The target is carbonic anhydrase from Candidatus Melainabacteria.

Target sequence: MTMNIPPPLRGDEKYRDLLIHIESIPDVPVQWKGTPIESFIMAQNFGWPIQGSGKVELLISTCIEFRYALPIPRMYAYVIRRASGRVLGSEFSVGYTMAQGVKYLALIGHNDCGMAKALTNAPRVVAALVEQGWDADLAQQYVENQLKRHAINDELDALREEFIRLKRVFRKLLIAPLFVCLHDSKLYVPAWYDSLNTELDAEEPNAPRDLIENLL

Starting minibinder sequence: MNFEQYRDYPLTPEAMNYLASAIEEYKKAGNEKRFRWFRDIYRVLYERYGRDPRFRAKFDYARRFIR

Folding the sequences together gives this model.
């Protein structure tokens, strides 16, 4: 007799088999152990105190989402917050922080992202901009152009795509893709991370020219 | 950082598993700085939670690596 009883879940059902819980150090990818990425996960997931240092080596990139908090102490990390959590269009900020000593990027996606409905909500954004005094045709044009950077279909696929892109643009930055489940506000490891990161690290050391040209 | 802030930390089974695992892993790896960090936290938390049945076995396990 087979019985289809769903297991107890601590996250969104949509991503249950696609995310790894972090319950102990073996669950942390080996590349992140002993780095500010591990410390950040400890602070977010377990409330462990962390301290800023005299040298900031971590950049955190996350969505404008307000349903979870990142209790980042003073002097701990640089922070970018953008709709969808994509860095696309903000590569200068990443490069600038690397010049200041950043070696690690926490690239954070989350479930139930509003940018998965960006196309549906676009007319409301246009209307809000027109209410601010924008010309209606220019507001429409602006929103249509910005959807290319911010609209997503699937939150975890969008994180994967951005991870791949950023690994190729910033060949020596340690990029940790992390996923927040809103119901518990904890960080999870995408199940695809370890094998995909190994594959990307084995690619040629030069950033692809066409990727860089597309940023110009 | 002042480890005394850990005295009132509301320890959970998940956090205790993480602490015990970190002590073992960093001791075995020879990462003395990370090992001492978690060892010092262990000592502070042990004062409050060392006899708590929820955590006693994990404290006992982790202690094997501290000596």
């Amino acid at each position: 007799m087979t019985m289809n009883i769903p297991p107890p879940l601590r996250g969104d059902e949509k991503y249950r088999d696609l995310l790894i819980h972090i319950e102990s150090i073996p669950d942390v990818p080996v590349q992140w152990k002993g780095t500010p990425i591990e410390s950040f996960i400890m602070a977010q997931n377990f409330g462990w105190p962390i301290q800023g240092s005299g040298k900031v080596e971590l950049l955190i990139s996350t969505c404008i989402e307000f349903r979870y908090a990142l209790p980042i102490p003073r002097m701990y990390a640089y922070v970018i917050r953008r709709a969808s959590g994509r860095v696309l269009g903000s590569e200068f900020s990443v490069g600038y922080t690397m010049a200041q000593g950043v070696k690690y990027l926490a690239l954070i996606g989350h479930n139930d992202c509003g940018m998965a409905k960006a196309l549906t909500n676009a007319p409301r954004v246009v209307a809000a901009l027109v209410e601010q005094g924008w010309d209606a045709d220019l507001a429409q044009q602006y929103v249509e152009n910005q959807l290319k950077r911010h609209a997503i279909n699937d939150e975890l696929d969008a994180l994967r795509e951005e991870f791949i892109r950023l690994k190729r643009v910033f060949r020596k930055l340690l990029i940790a893709p992390l996923f927040v489940c809103l119901h518990d506000s904890k960080l999870y490891v995408p199940a695809w991370y370890d094998s995909l990161n190994t594959e990307l690290d084995a690619e040629e050391p030069n950033a692809p020219r066409d990727l860089i040209e597309n940023l110009l | 950082m002042n480890f005394e802030q850990y005295r009132d930390y509301p320890l959970t089974p998940e956090a205790m598993n993480y602490l015990a695992s970190a002590i073992e892993e960093y001791k075995k790896a020879g990462n003395e700085k990370r090992f001492r960090w978690f060892r010092d936290i262990y000592r502070v938390l042990y004062e409050r939670y060392g006899r708590d049945p929820r955590f006693r076995a994990k404290f006992d396990y982790a202690r094997r690596f501290i000596r």

Every structure and every effect on binding described here is a computational prediction, not a measurement.

## Variant 1: Glu25→Gly

With Glu25→Gly, the design is expected to be a much stronger binder. Glu25, in the binder's second helix, lay against target Ile25 and formed a salt bridge with target Lys33; glycine only grazes that isoleucine. Elsewhere, binder Tyr26 gains contact with target Ile25 as binder Ala22 recedes from it, and binder Tyr9 reaches target Pro49. This repacking may help, but it does not clearly explain so large a gain. The variant becomes the running best.

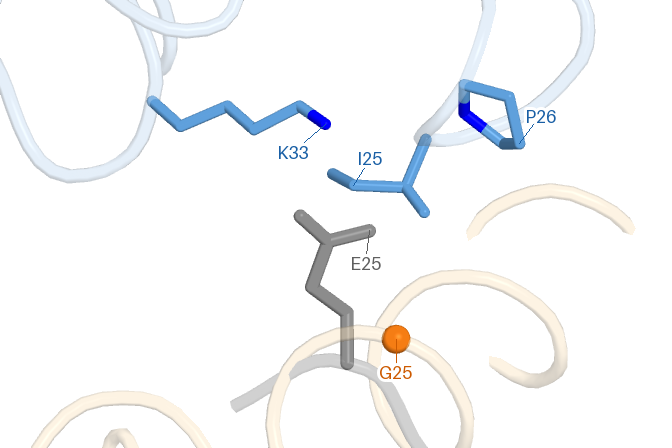
Glu25→Gly near target Ile25, Pro26 and Lys33, with the old side chain in gray, the new residue in orange and the target's residues in blue. These views use one predicted model apiece and draw its polar contacts as dashes; the text goes by what most predictions agree on, which may be fewer bonds.

## Variant 2: Tyr6→Phe and Ala22→Ser

Predicted affinity falls when Tyr6→Phe and Ala22→Ser are added to the running best. In the first helix, phenylalanine keeps the ring contacts with target Trp48 and Pro49 but lacks the hydroxyl that hydrogen-bonded to the Pro49 backbone. Binder residue 22 hardly reaches target Ile25 in either form. The missing bond is a plausible cause, although the serine may contribute.

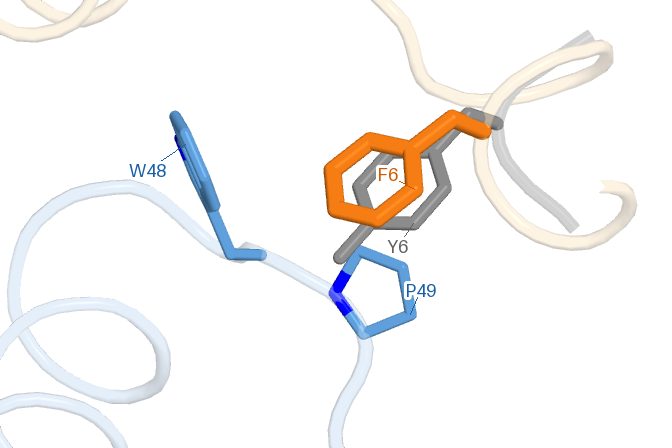
Tyr6→Phe beside target Trp48 and Pro49.

## Variant 3: Leu19→Trp and Arg34→Lys

Together, Leu19→Trp and Arg34→Lys are predicted to be very harmful. Binder Leu19 rests against target Trp48, while Arg34, in the third helix, touches target Gly34 and pairs with the charge of target Glu38. The variant cannot be placed reliably on the target, so its contacts are unknown. Crowding by the bulky indole is one possibility, but the two mutations cannot be judged separately.

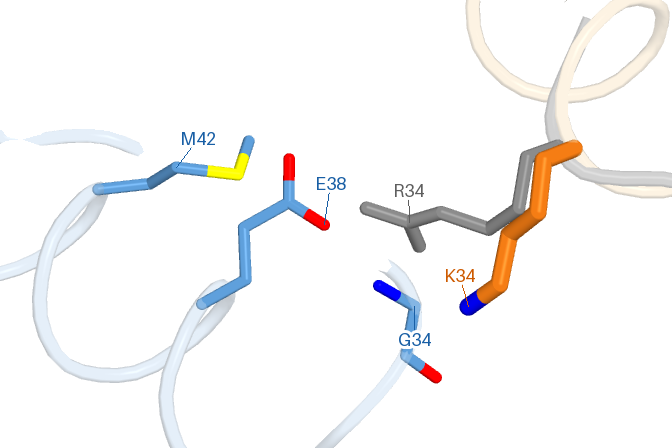
Arg34→Lys overlaid on the earlier design's pose, with target Gly34, Glu38 and Met42.

## Variant 4: Ala22→Phe

Ala22→Phe lowers predicted affinity sharply. The alanine, in the second helix, makes only glancing contact with target Ile25, and no dependable binding arrangement emerges with phenylalanine. There is probably too little room for a ring: sparse contact need not mean that a cavity is available.

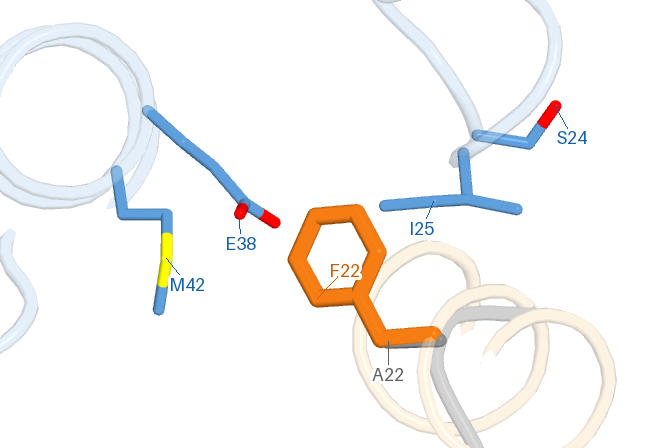
Ala22→Phe superimposed on the earlier design's pose, among target Ser24, Ile25, Glu38 and Met42.

## Variant 5: Tyr9→Met and Ser21→Pro

The variant carrying Tyr9→Met and Ser21→Pro is expected to be a far weaker binder, and its position on the target is uncertain. In the running best, binder loop residue Tyr9 hydrogen-bonds to the backbone of target Phe46 and lies along Gly47, Trp48 and Pro49. Binder Ser21 touches target Ser24 and Ile25, bonding to the latter's backbone. Both hydroxyls disappear, and proline may also distort the second helix.

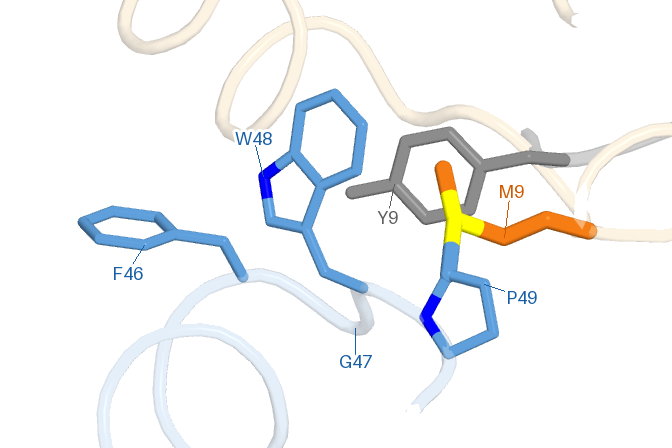
Tyr9→Met alongside target Phe46, Gly47, Trp48 and Pro49.

## Variant 6: Gln5→Asn and Ser21→Val

Predicted affinity falls steeply with Gln5→Asn and Ser21→Val, and no trustworthy complex results. Shortening binder Gln5 could weaken its contact with target Pro49. Valine at position 21 cannot reproduce serine's side-chain hydrogen bonding, and it adds a branch close to the target backbone. Either mutation, or both, could be responsible.

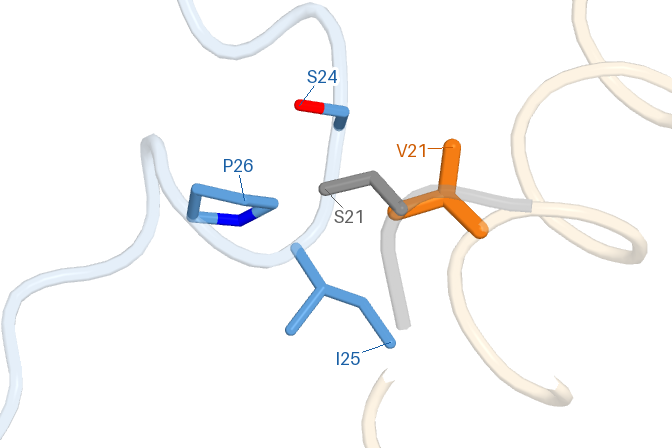
Ser21→Val next to target Ser24, Ile25 and Pro26.

## Variant 7: Ser21→Asp

Ser21→Asp alone is predicted to be highly harmful, leaving the binding geometry unresolved. Serine is small, neutral and able to donate or accept a hydrogen bond. Aspartate is also polar, but its larger, charged carboxylate is costly to bury and probably fits poorly against target Ser24 and Ile25.

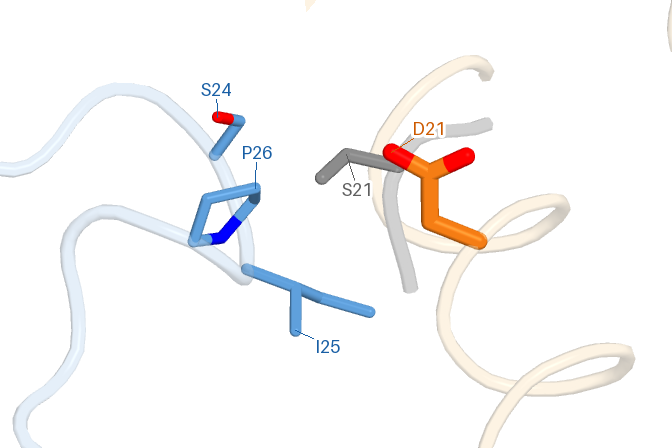
Ser21→Asp with target Ser24, Ile25 and Pro26.

## Variant 8: Tyr18→His

A much weaker binder is expected from Tyr18→His. Projecting from the second helix, Tyr18 contacts target Ser24, Ile25, Val28, Met42 and Phe46 and hydrogen-bonds to target Glu38. The histidine variant has no reliable placement. Its smaller, more polar ring presumably neither fills this largely hydrophobic site nor reaches the glutamate as well.

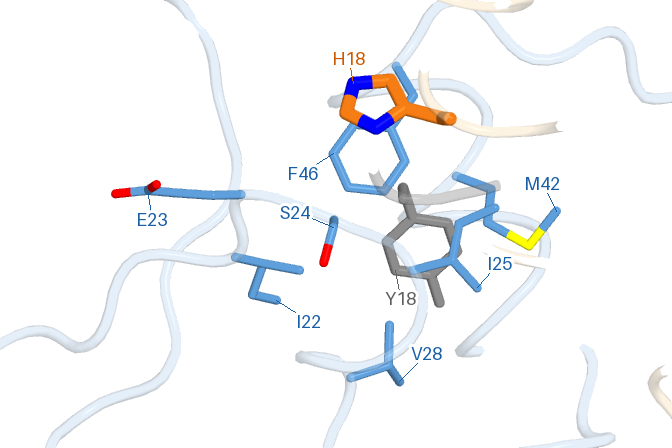
Tyr18→His amid target residues including Ile25, Val28, Met42 and Phe46.

## Variant 9: Tyr18→Phe

Tyr18→Phe brings a large fall in predicted affinity. The ring keeps all its packing partners, and binder Ala22 even regains contact with target Ile25, but the hydrogen bond to target Glu38 is gone. Because the mutation removes only the hydroxyl, it strongly suggests that this site needs the polar bond as well as the aromatic ring.

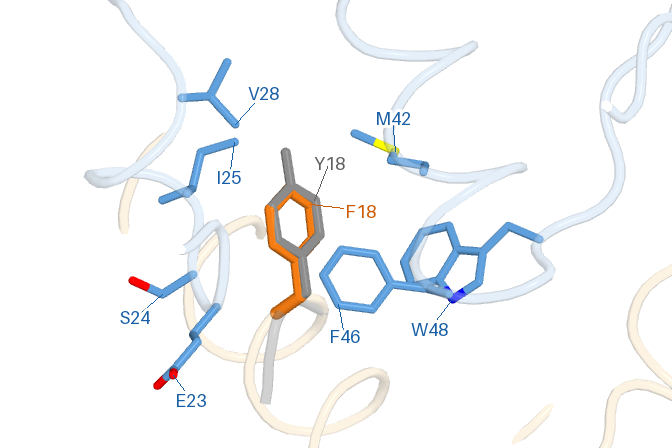
Tyr18→Phe with nearby target residues including Ser24, Ile25, Val28, Met42 and Phe46.

## Variant 10: Tyr9→Thr

The mutation Tyr9→Thr is predicted to be harmful. Threonine still touches target Pro49 but loses Gly47, Trp48 and the hydrogen bond to the Phe46 backbone. Although it too carries a hydroxyl, it appears too short to span this target loop as tyrosine does.

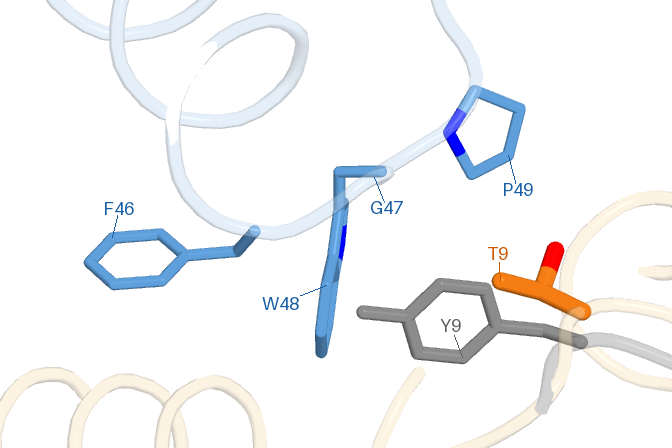
Tyr9→Thr beside target Phe46, Gly47, Trp48 and Pro49.

## Variant 11: Gly25→Tyr and Arg34→Gln

Predicted affinity rises with Gly25→Tyr and Arg34→Gln. Where glycine offered almost no surface, tyrosine lies against target Ile25 and Lys33, whose aliphatic portions suit an aromatic ring. Binder Gln34 keeps the contact with target Gly34 but gives up the salt bridge to Glu38, and binder Tyr9 gains packing against target Phe46. The added packing may account for the rise, though neither mutation is tested alone. Both are carried forward in the new running best.

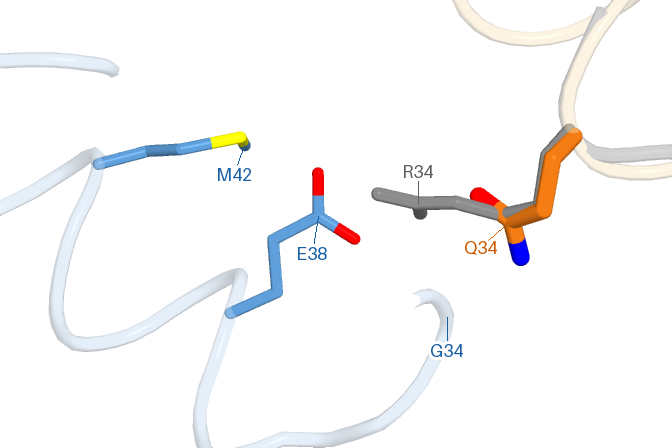
Arg34→Gln near target Gly34, Glu38 and Met42.

## Variant 12: Ser21→Thr

Compared with the new running best, the Ser21→Thr variant is expected to be a weaker binder. Threonine preserves both the contact with target Ser24 and the hydrogen bond to the Ile25 backbone, so the contacts do not explain the loss. Its extra methyl group may be awkward in a confined space.

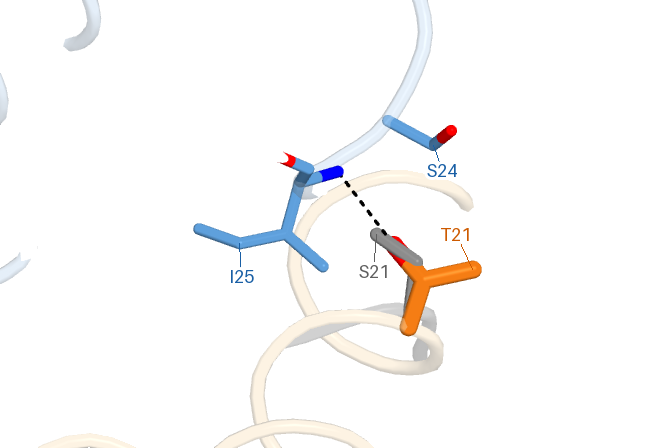
Ser21→Thr next to target Ser24 and Ile25.

## Variant 13: Glu14→Val

Glu14→Val is predicted to be harmless but of no clear benefit. Valine maintains this second-helix position's contact with target Phe46 and adds one with target Glu23. The binder's negative charge here therefore seems dispensable. The running best keeps Glu14.

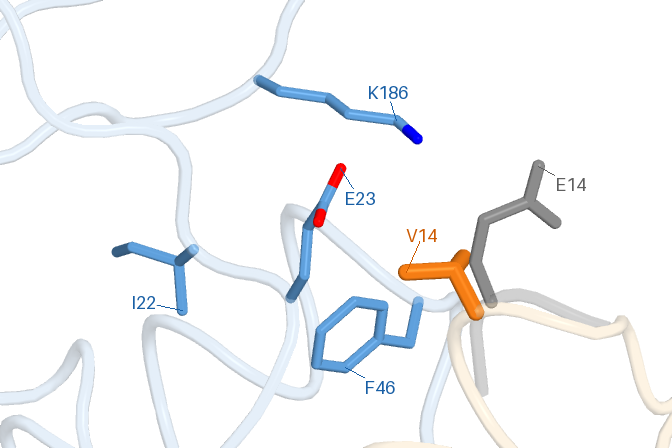
Glu14→Val with target Ile22, Glu23, Phe46 and Lys186.

## Variant 14: Met1→Tyr

Met1→Tyr leaves predicted affinity essentially unchanged. Tyrosine settles against target Gln51, which methionine only brushed, while binder Tyr9 loses its packing against target Phe46. These changes may cancel, or a contact at the chain's end may simply be worth little. The mutation is not retained.

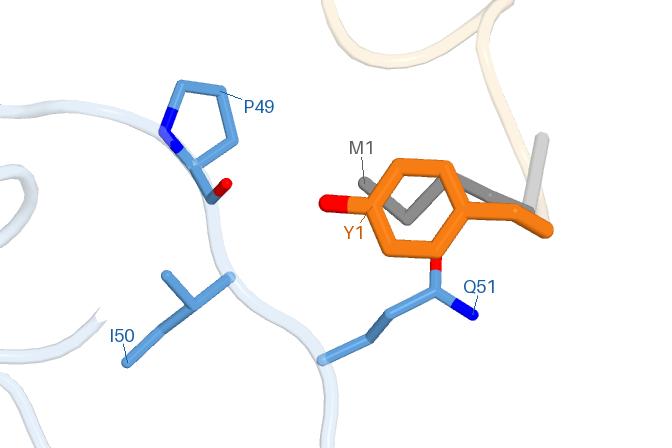
Met1→Tyr near target Pro49, Ile50 and Gln51.

## Variant 15: Gln5→Tyr and Tyr18→Pro

Combining Gln5→Tyr with Tyr18→Pro is predicted to be severely harmful. Binder residue 5 loses target Pro49 and finds no stable partner. Pro18 touches target Ser24, Phe46 and Trp48, but lacks tyrosine's contacts with Ile25, Val28, Glu38 and Met42, including the hydrogen bond.

The binder also shifts, and its Tyr6 loses both target Trp48 and the bond to the Pro49 backbone. New contacts link binder Ala22, Gln34 and Trp37 to target Ile25, Gln51 and Pro49, respectively, but evidently do not compensate. Replacing Tyr18 is a likely contributor, given variants 8 and 9.

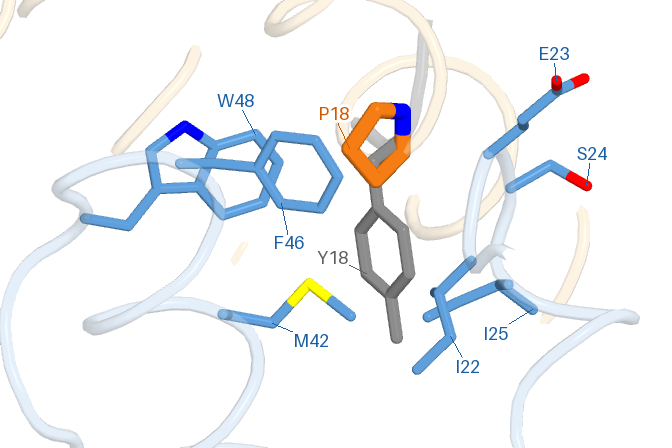
Tyr18→Pro among target residues including Ser24, Ile25, Met42, Phe46 and Trp48.

## Variant 16: Asn2→Asp and Tyr18→Asn

With Asn2→Asp and Tyr18→Asn, predicted affinity falls greatly and the complex cannot be modelled with confidence. Binder Asn2 only skims target Gln51, whereas Tyr18 is extensively engaged. Asparagine probably cannot fill the ring's place or reach target Glu38, although an effect of the new charge at position 2 cannot be excluded.

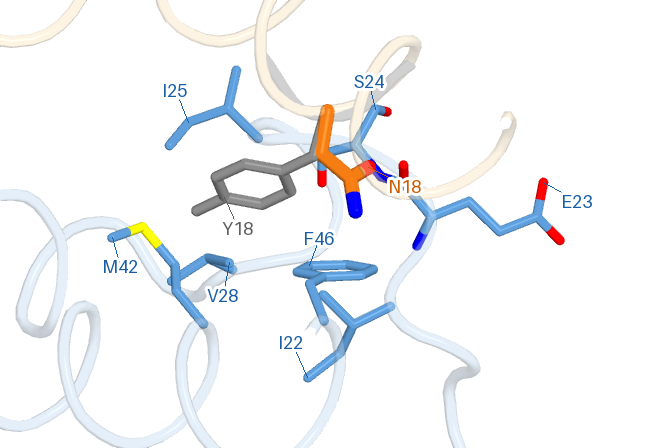
Tyr18→Asn laid onto the earlier design's pose, with target residues including Ile25, Val28, Met42 and Phe46.

## Variant 17: Ala15→Gly and Leu19→Ile

Ala15→Gly with Leu19→Ile is expected to give a weaker binder. Binder Ala15 nestles against target Phe46 and Trp48, whereas glycine retains only a faint contact with Phe46. Binder Ile19 still meets target Trp48, and binder Gln5 gains a hydrogen bond to target Gln51. The lost methyl packing may matter, as may the lower helix propensity of both replacements.

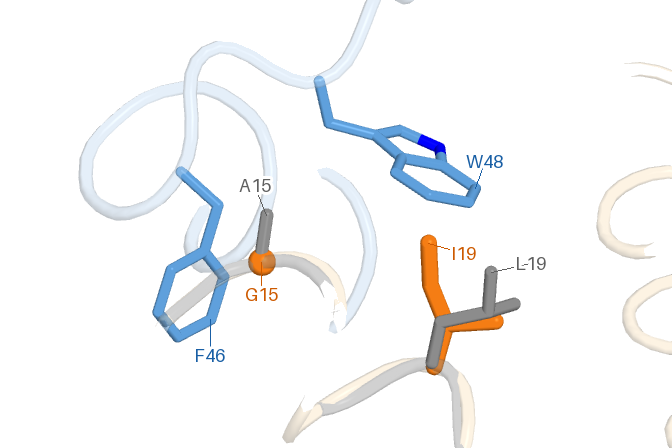
Ala15→Gly and Leu19→Ile beside target Phe46 and Trp48.

## The final design and what the target favors

The best design overall is variant 11, which differs from the start by Glu25→Tyr and Arg34→Gln and is expected to be a much stronger binder.

Final sequence: MNFEQYRDYPLTPEAMNYLASAIEYYKKAGNEKQFRWFRDIYRVLYERYGRDPRFRAKFDYARRFIR

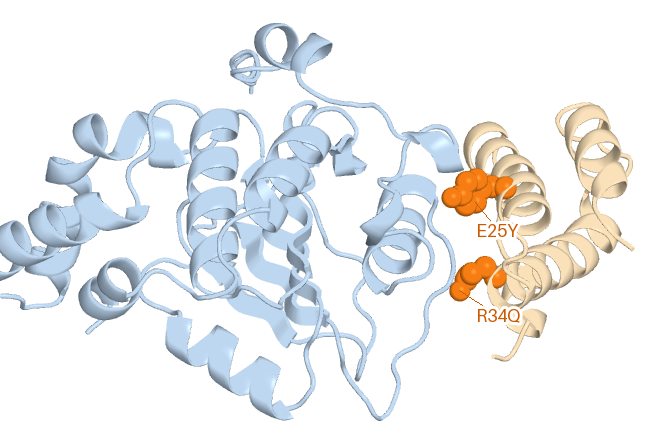
The whole final complex, with the target in pale blue, the binder in pale orange and the side chains that differ from the start as orange spheres.

The predictions favor a binder that covers the target's hydrophobic surface with rings that also make hydrogen bonds. The clearest case is binder Tyr18, which sits among target Ile25, Val28, Met42 and Phe46 and bonds to Glu38; even phenylalanine is a poor substitute. Tyrosine is also favored at binder position 9, and probably at 6, where it lies along the target loop containing Trp48 and bonds to backbone atoms. Binder Tyr26, Phe38 and Ile41 add further contacts but are untested.

Along the second helix, the predictions favor small side chains at close approaches: serine at 21, alanine at 22 and, less certainly, alanine at 15, with leucine at 19 against target Trp48. At position 25 glycine is preferred to glutamate, and tyrosine does better still when accompanied by Gln34. Positions 1 and 14 tolerate the replacements tried.

The changes to avoid are removing the hydroxyls or rings of the anchoring tyrosines, enlarging residues 21 or 22, and probably placing proline in the second helix. Neither starting salt bridge survives in the best design, which suggests that close fit and well-placed hydroxyls matter more to predicted affinity here than charge pairing.